# Shaping a nanobody against a RelE/ParE toxin

The target is a bacterial toxin of the RelE/ParE family, part of a type II toxin-antitoxin system. Its site combines a helical face, neighbouring strands and loops, and the start of the chain. The binder is a nanobody, which reaches it with the loops CDR1, CDR2 and CDR3.

Target sequence: MKFGKSDAKRGWDELCRTATANARRAFEVLRAQPCPFPETTRQHRLKGSLRSTTFDGQSYPLWQYEVTSGGRIWYCVDEAKRIVWLLHAGPKHPKATE

Starting nanobody: QVQLVESGGGLVRPGGSLRLSCAASGSISSMDVVGWYRQAPGKQRELVARIFSYIGAEYADSVKGRFTISRDNAKNAVYLQMNSLKPEDTAVYYCNAEKGFWPPKTYWGQGTQVTVSS

A model of the two together, with the target as the first chain:
């Protein structure tokens, strides 16, 4: 697991402080299967304009995991290198901006 | 591949202390999870303590406040400081490390015997 943005690292550190057990569960879920099939209510691709993201010159499916009732992580997956890139972590719903 | 070698086991009286060491042949800093497990005669292997590189340490309830896990990236080692030892802590202690995602790759040491007896 790596951080693709500084606000993702800050948000993840906050989740680890405030919801340590949930953060541990999220890490375990991601390292076991970051892109489940079928998708679940807690772990799924984002929709619409957020369906994919560009990271380091490449387009990836954008995924969400619900860490707590108010806290989420957004991530993409590099299958070749076996890396989960955290792009957002926080207690609120992020919104798309064009 | 990573090889893990434990040391520091032995015989100790109840209330005593031991420090277990685990030396890694590969970089321990690249591991996502490092930890210690133990297996007593006739029992299943159980978690003692582990460190998640991105989160922190987790302890079994039976050892909280008595045992401390640590890692030293400069020495490429994982440690378990065991204080206030009890006869119930008698077991073979195994070093463990895990790296990667779906699935994580798991490495085990051969174990070191800890015996707590009068």
């Amino acid at each position: 697991m790596k951080f693709g943005k500084s606000d993702a690292k800050r948000g993840w550190d906050e989740l680890c402080r405030t919801a340590t057990a949930n953060a541990r569960r999220a890490f375990e879920v991601l390292r076991a299967q970051p892109c489940p099939f079928p998708e679940t209510t807690r772990q799924h691709r984002l929709k619409g304009s957020l369906r994919s993201t560009t990271f380091d010159g490449q387009s990836y499916p954008l995924w969400q995991y619900e860490v707590t009732s108010g806290g989420r992580i957004w991530y993409c997956v590099d299958e070749a290198k076996r890396i989960v890139w955290l792009l957002h972590a926080g207690p609120k719903h992020p919104k798309a901006t064009e | 591949q990573v090889q893990l070698v434990e040391s520091g086991g032995g015989l100790v009286r109840p209330g005593g202390s031991l420090r277990l060491s685990c030396a890694a042949s590969g970089s321990i800093s690249s591991m996502d999870v490092v930890g210690w497990y133990r297996q007593a005669p006739g029992k299943q292997r159980e978690l003692v303590a582990r460190i998640f590189s991105y989160i922190g340490a987790e302890y079994a309830d039976s050892v909280k406040g008595r045992f401390t896990i640590s890692r030293d990236n400069a020495k490429n080692a994982v440690y378990l400081q065991m204080n206030s030892l009890k006869p119930e802590d008698t077991a073979v202690y195994y070093c463990n490390a895990e790296k990667g995602f779906w699935p994580p790759k798991t490495y085990w040491g051969q174990g070191t015997q800890v015996t707590v007896s009068s």

All structures and binding outcomes here come from computer prediction, not from measurement. Residues are numbered sequentially along each chain, without an antibody numbering scheme. Every change is in the nanobody, and each variant is made from, and compared with, the best design so far.

## CDR3 and the target's arginines

Q: Does changing Trp102 to Asp and Pro104 to Leu, both in CDR3, raise, lower or preserve binding?

A: It sharply lowers predicted binding, and no reliable complex emerges. Trp102 normally lies against the target's Pro34, Val77, Glu79, Arg82 and Val84, while Pro104 rests on its Arg31. A small, charged aspartate seems a poor substitute for the broad ring, though either change could be responsible.

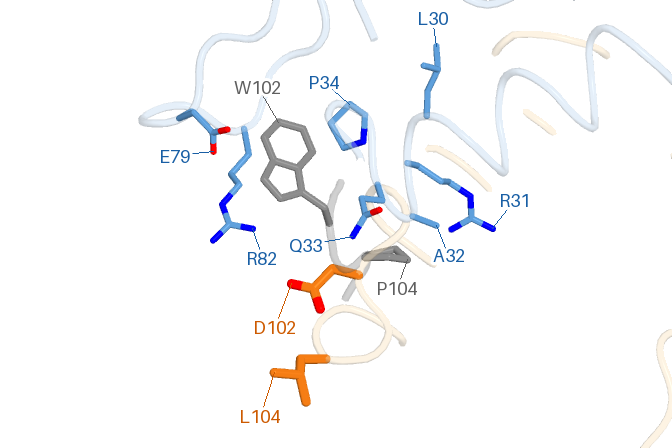
Trp102 to Asp and Pro104 to Leu are laid onto the earlier pose near Arg31, Pro34, Glu79 and Arg82, with old side chains gray, new ones orange and target residues blue. Each close-up shows one of several predicted models, with close polar atoms joined by dashes; some don't hold up in repeat predictions, and the text doesn't count them.

Q: Would Glu58 to Lys, in CDR2, likely compromise the nanobody's hold?

A: Yes, the predicted hold weakens. Glu58 forms a salt bridge with the target's Arg24. The variant's placement is uncertain, but lysine would plausibly repel that arginine.

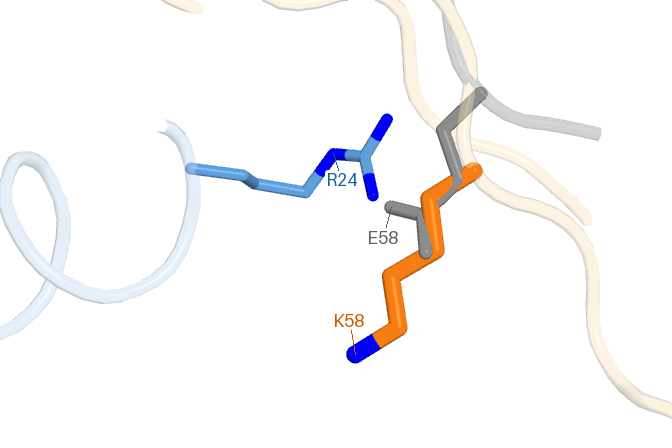
Glu58 to Lys is shown with the target's Arg24.

Q: Could you help me understand how Pro103 to Ile, in CDR3, affects recognition?

A: Predicted recognition suffers badly, leaving no trustworthy binding position. Pro103 only grazes the target's Arg31 and Arg82, so its contacts explain little. Its rigid ring may instead shape the loop beside Trp102.

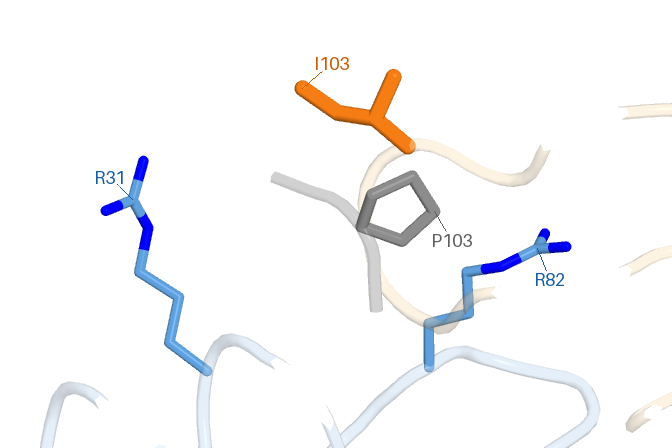
Pro103 to Ile is shown with the target's Arg31 and Arg82.

Q: Is binding gained or reduced with Trp102 to Phe and Pro103 to Glu?

A: Greatly reduced, in the prediction, with no dependable docking. Phenylalanine is smaller than tryptophan and lacks the ring nitrogen that can hydrogen-bond to the target's Glu79. Yet replacing Pro103 is already costly alone, so phenylalanine cannot be judged separately.

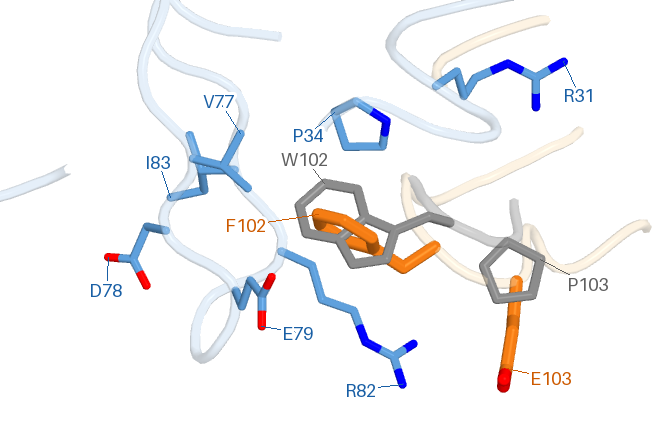
Trp102 to Phe and Pro103 to Glu are shown with the target's Pro34, Val77, Glu79 and Arg82.

Q: Gain, loss or no change from Val33 to Ile, in CDR1?

A: Essentially no predicted change, and Val33 stays. Isoleucine turns a glancing contact with the target's Phe27 into real packing, but the nanobody's Tyr54 loses its hydrogen bond to the target's Met1 backbone. The effects may cancel.

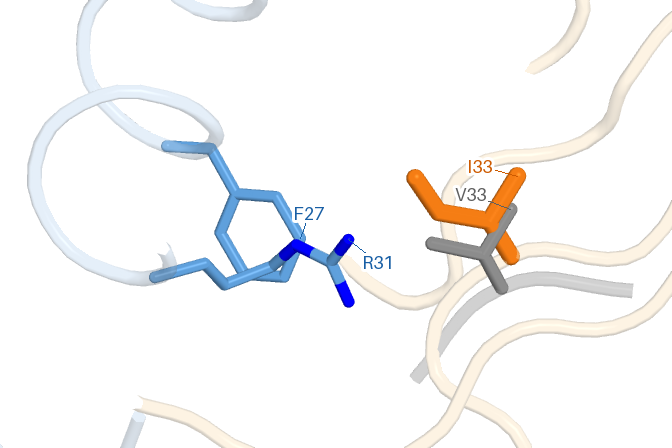
Val33 to Ile is shown with the target's Phe27 and Arg31.

Q: Does Glu98 to Gln, in CDR3, raise, lower or preserve binding?

A: It lowers predicted binding greatly, and the complex becomes uncertain. Glu98 makes a salt bridge with the target's Arg31. Glutamine has nearly the same shape but no charge, which suggests that the charge matters here.

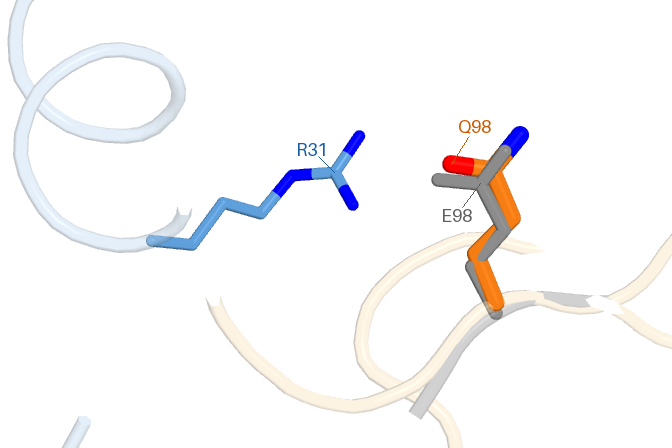
Glu98 to Gln is laid onto the earlier pose beside the target's Arg31.

Q: Would Glu58 to Gln likely compromise the hold?

A: Unlikely; the predicted hold tightens, and this becomes the best design so far. Glutamine gives up the salt bridge but still lies against the target's Arg24. The contacts do not explain the gain, although they suggest this bridge is dispensable.

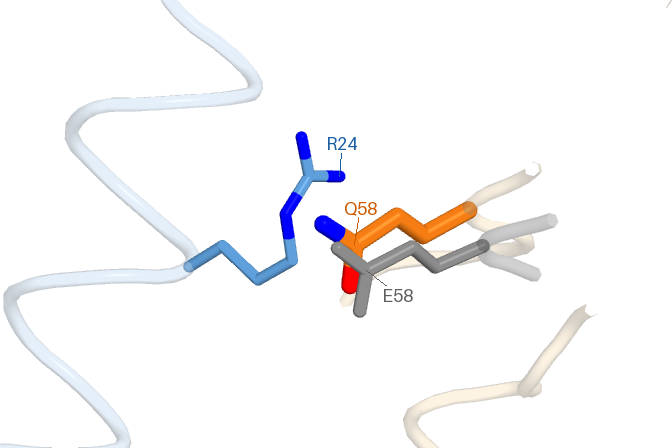
Glu58 to Gln is shown with the target's Arg24.

Q: I wonder how Gly100 to Arg and Phe101 to His, in CDR3, affect recognition?

A: Predicted recognition suffers severely, with no convincing arrangement. Phe101 normally nestles among the target's Met1, Phe27, Leu30, Arg31 and Val84, a largely oily patch that may suit histidine poorly. Arginine would also add bulk and positive charge near the target's Arg31. Either could do the damage.

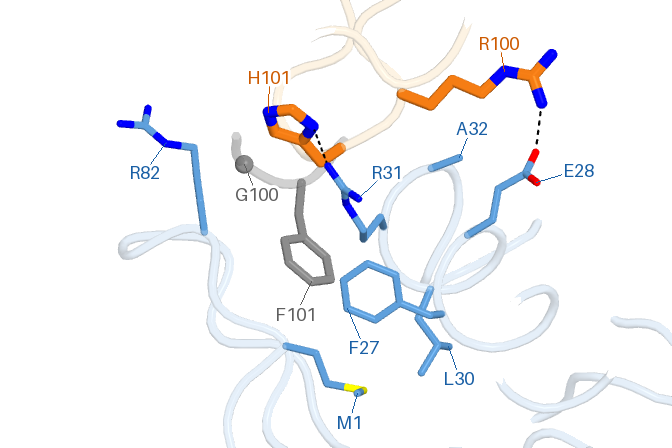
Gly100 to Arg and Phe101 to His are shown with the target's Met1, Phe27, Leu30 and Arg31.

## The surface around the target's Phe27

Q: Is binding gained or reduced with Tyr54 to Val, in CDR2?

A: Gained, in the prediction, and Val54 is carried forward. Valine keeps the packing on the target's Met1 and Phe27 and the backbone hydrogen bond to its Trp12, and also reaches its Phe3. The hydrogen bond to Met1 disappears, as does the contact between the nanobody's Phe52 and the target's Glu28. A compact hydrophobic group seems to fit this corner better.

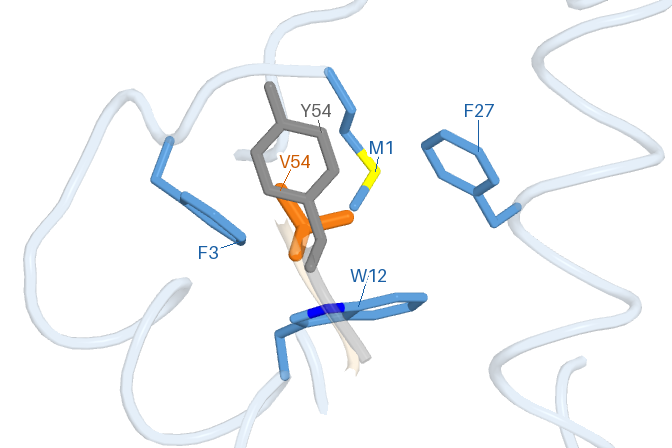
Tyr54 to Val is shown with the target's Met1, Phe3, Trp12 and Phe27.

Q: Gain, loss or no change from Phe52 to Ile in CDR2 with Pro104 to Val in CDR3?

A: A predicted gain, and both changes join the best design so far. Ile52 keeps contact with the target's Phe27 but leaves its Arg24, while Val104 rests on its Arg31 as proline does. The nanobody's Val33 now packs against Phe27, and its Ile55 reaches the target's Ala23. The surfaces may be settling closer, but neither change can take the credit alone.

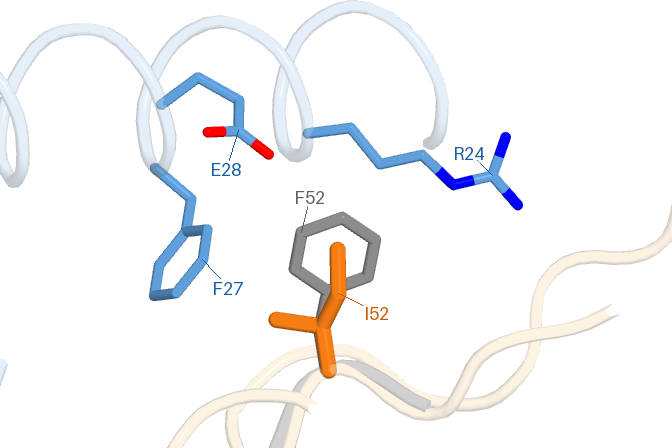
Phe52 to Ile is shown with the target's Arg24, Phe27 and Glu28.

Q: Does Val54 to Phe raise, lower or preserve binding?

A: It lowers predicted binding. The ring adds packing on the target's Trp12, and the nanobody's Ile52 reaches the target's Arg24, but contact with its Phe3 is lost. Both phenylalanine and tyrosine miss Phe3, supporting the idea that a smaller side chain sits better here.

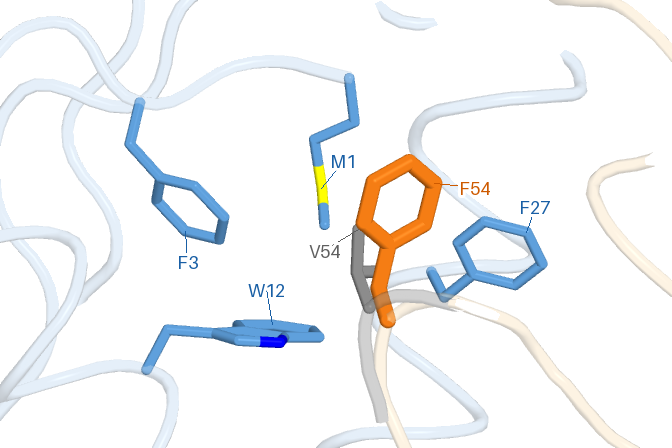
Val54 to Phe is shown with the target's Met1, Phe3, Trp12 and Phe27.

Q: Would Asp32 to Gly, in CDR1, likely compromise the hold?

A: Yes, the predicted hold weakens greatly. Asp32 now only brushes the target's Phe27, and glycine makes no lasting contact. So small a difference hardly explains the result; glycine may loosen the loop.

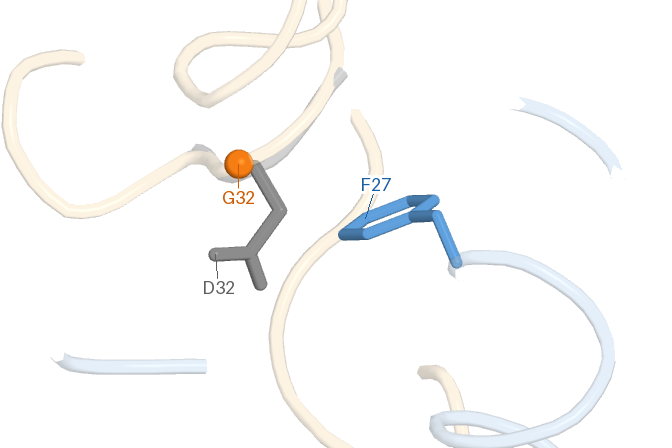
Asp32 to Gly is shown with the target's Phe27.

## Along the helix and its neighbouring strands

Q: Could you explain the effect on recognition of Gln58 to Asp with Phe101 to His?

A: Predicted recognition suffers greatly. Asp58 restores a salt bridge to the target's Arg24. His101 hydrogen-bonds to the target's Met1 backbone and still meets Arg31, but no longer packs on Met1, Phe27, Leu30 or Val84. The nanobody's Trp102 also stops packing on the target's Glu79. Lost hydrophobic contact is a plausible cause, though aspartate may contribute.

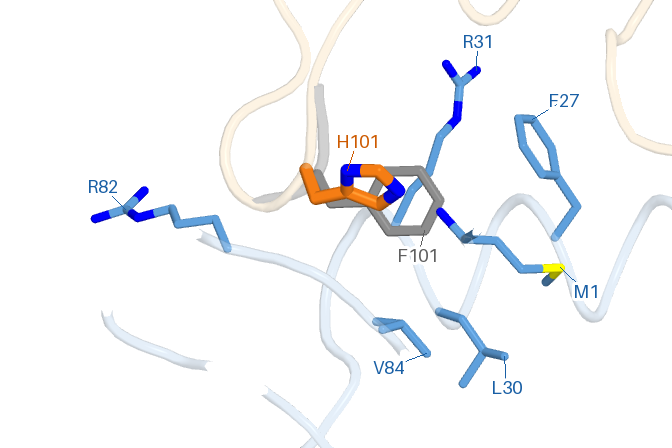
Phe101 to His is shown with the target's Met1, Phe27, Leu30, Arg31 and Val84.

Q: Is binding gained or reduced with Gln58 to Thr?

A: Greatly reduced, in the prediction. Threonine keeps the packing on the target's Arg24 and adds a hydrogen bond to it, while the nanobody's Val54 gains contact with the target's Trp12. Nothing in these contacts explains the drop. Perhaps the position prefers a longer neutral side chain.

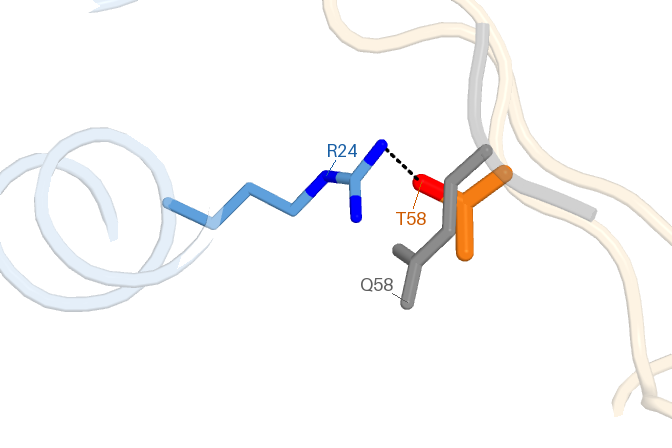
Gln58 to Thr is shown with the target's Arg24.

Q: Gain, loss or no change from Val33 to Ile with Pro103 to Gln?

A: A large predicted loss. Ile33 meets the target's Phe27 as valine does. Gln103 packs against and hydrogen-bonds to the target's Arg82, but the nanobody's Trp102 loses its backbone hydrogen bond to that arginine and its packing on Val84. Since Ile33 alone makes little difference in an earlier design, removing the proline is the likelier cause.

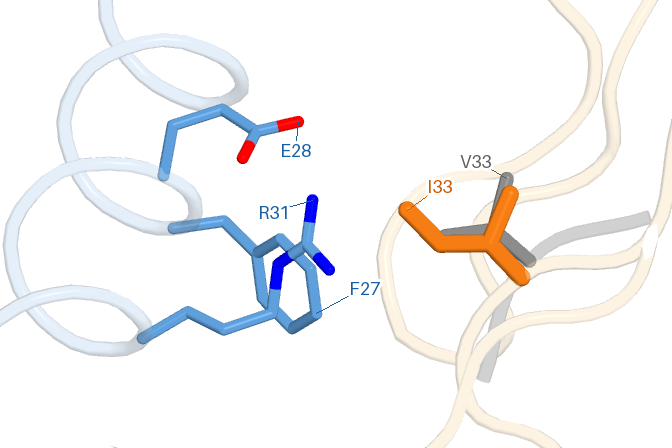
Val33 to Ile is shown with the target's Phe27, Glu28 and Arg31.

Q: Does Phe101 to Tyr raise, lower or preserve binding?

A: It roughly preserves predicted binding, and Phe101 stays. Tyrosine retains packing on the target's Met1, Leu30, Arg31 and Val84, trading contact with Phe27 for a hydrogen bond to the Met1 backbone. Histidine makes that bond too, so the retained packing probably matters more.

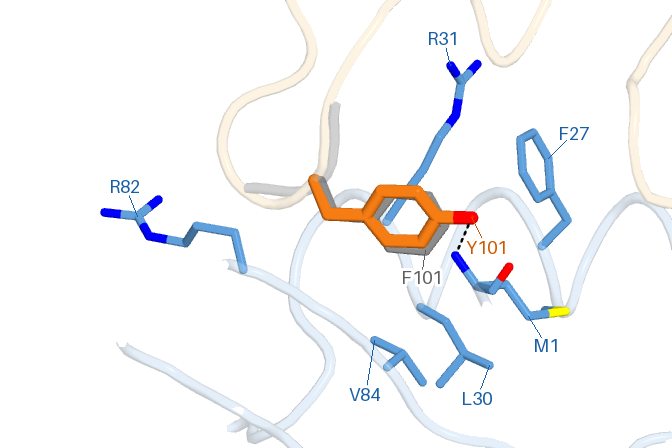
Phe101 to Tyr is shown with the target's Met1, Phe27, Leu30, Arg31 and Val84.

Q: Would Gly100 to Ser likely compromise the hold?

A: Yes, the predicted hold is much weaker. Serine presses on the target's Arg31, which glycine only skims. The nanobody's Phe101 picks up the target's Arg82 but loses Met1, Phe27 and Leu30. Even a small side chain here seems to pull the neighbouring ring out of place.

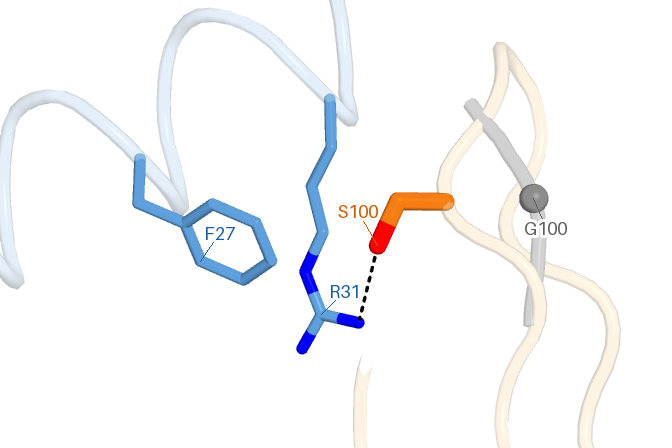
Gly100 to Ser is shown with the target's Phe27 and Arg31.

Q: I wonder what Arg50 to His in CDR2 and Glu98 to Ser in CDR3 do to recognition?

A: Predicted recognition suffers heavily, and no clear binding position remains. The changes remove the partners for salt bridges to the target's Glu28 and Arg31, respectively. Any relief from removing Arg50's positive charge near Arg31 evidently falls short. Neutralising Glu98 alone is already damaging, so Arg50's share is unknown.

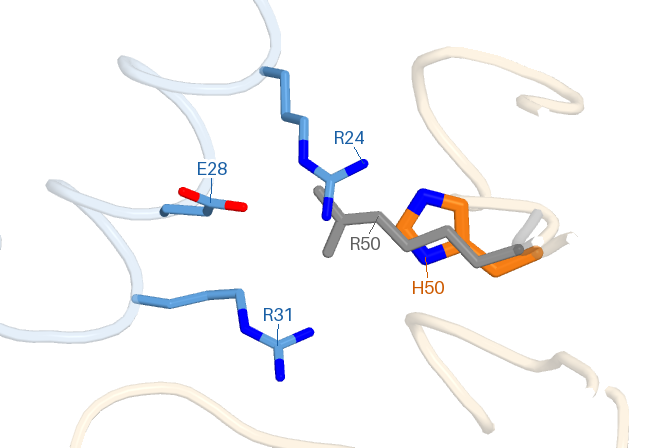
Arg50 to His is shown with the target's Arg24, Glu28 and Arg31.

Q: Is binding gained or reduced with Ile55 to Tyr, in CDR2?

A: Sharply reduced, in the prediction. Isoleucine fits among the target's Trp12, Cys16, Ala23, Arg24 and Phe27. Tyrosine keeps Cys16 and Arg24 and reaches Thr20, but loses the others, suggesting that its ring is too large for this hollow.

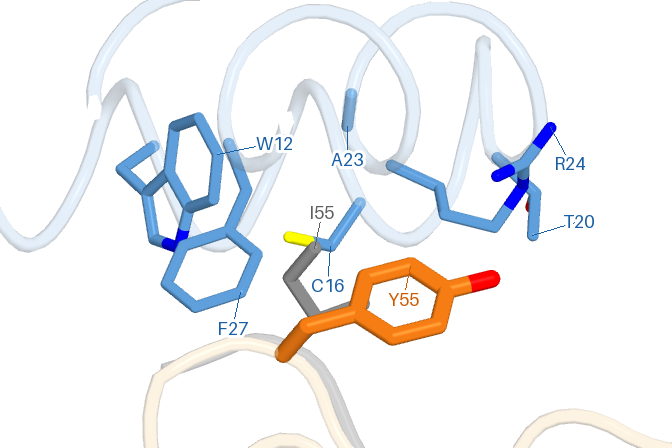
Ile55 to Tyr is shown with the target's Trp12, Cys16, Thr20, Ala23, Arg24 and Phe27.

## What this target wants from a binder

The best design overall carries Phe52 to Ile, Tyr54 to Val, Glu58 to Gln and Pro104 to Val. It is predicted to bind far better than the starting nanobody, with a confidently modelled interface.

Final nanobody: QVQLVESGGGLVRPGGSLRLSCAASGSISSMDVVGWYRQAPGKQRELVARIISVIGAQYADSVKGRFTISRDNAKNAVYLQMNSLKPEDTAVYYCNAEKGFWPVKTYWGQGTQVTVSS

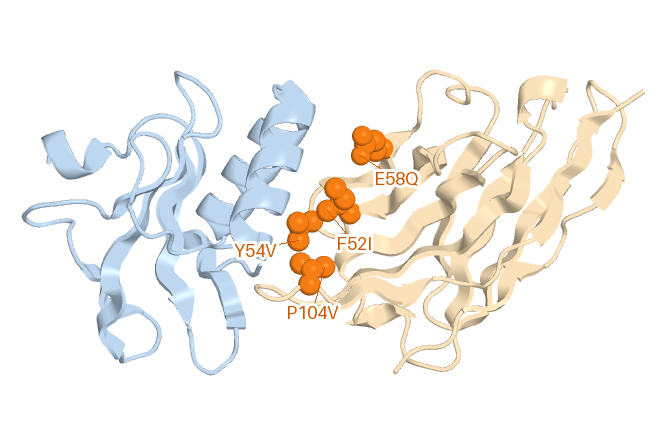
The final complex shows the target in pale blue and the nanobody in pale orange, with side chains that differ from the start as orange spheres.

The predictions favor compact hydrophobic side chains around the target's Phe27, supplied by the nanobody's Val33, Ile52, Val54 and Ile55. In CDR3, they favor phenylalanine or tyrosine at 101 against the target's Met1, Leu30 and Val84. They also favor keeping Gly100 and Pro103, which probably position Phe101 and Trp102, and keeping Trp102 itself, although it is never changed alone.

The target's Arg31 appears to need the negative charge of Glu98, while its Arg24 is best met by neutral Gln58. The nanobody's Arg50 remains paired with the target's Glu28, and Asp32 is worth retaining despite its slight contact. The predictions discourage aromatic rings at 54 and 55, lysine or threonine at 58, and new polar contacts that come at the expense of hydrophobic packing.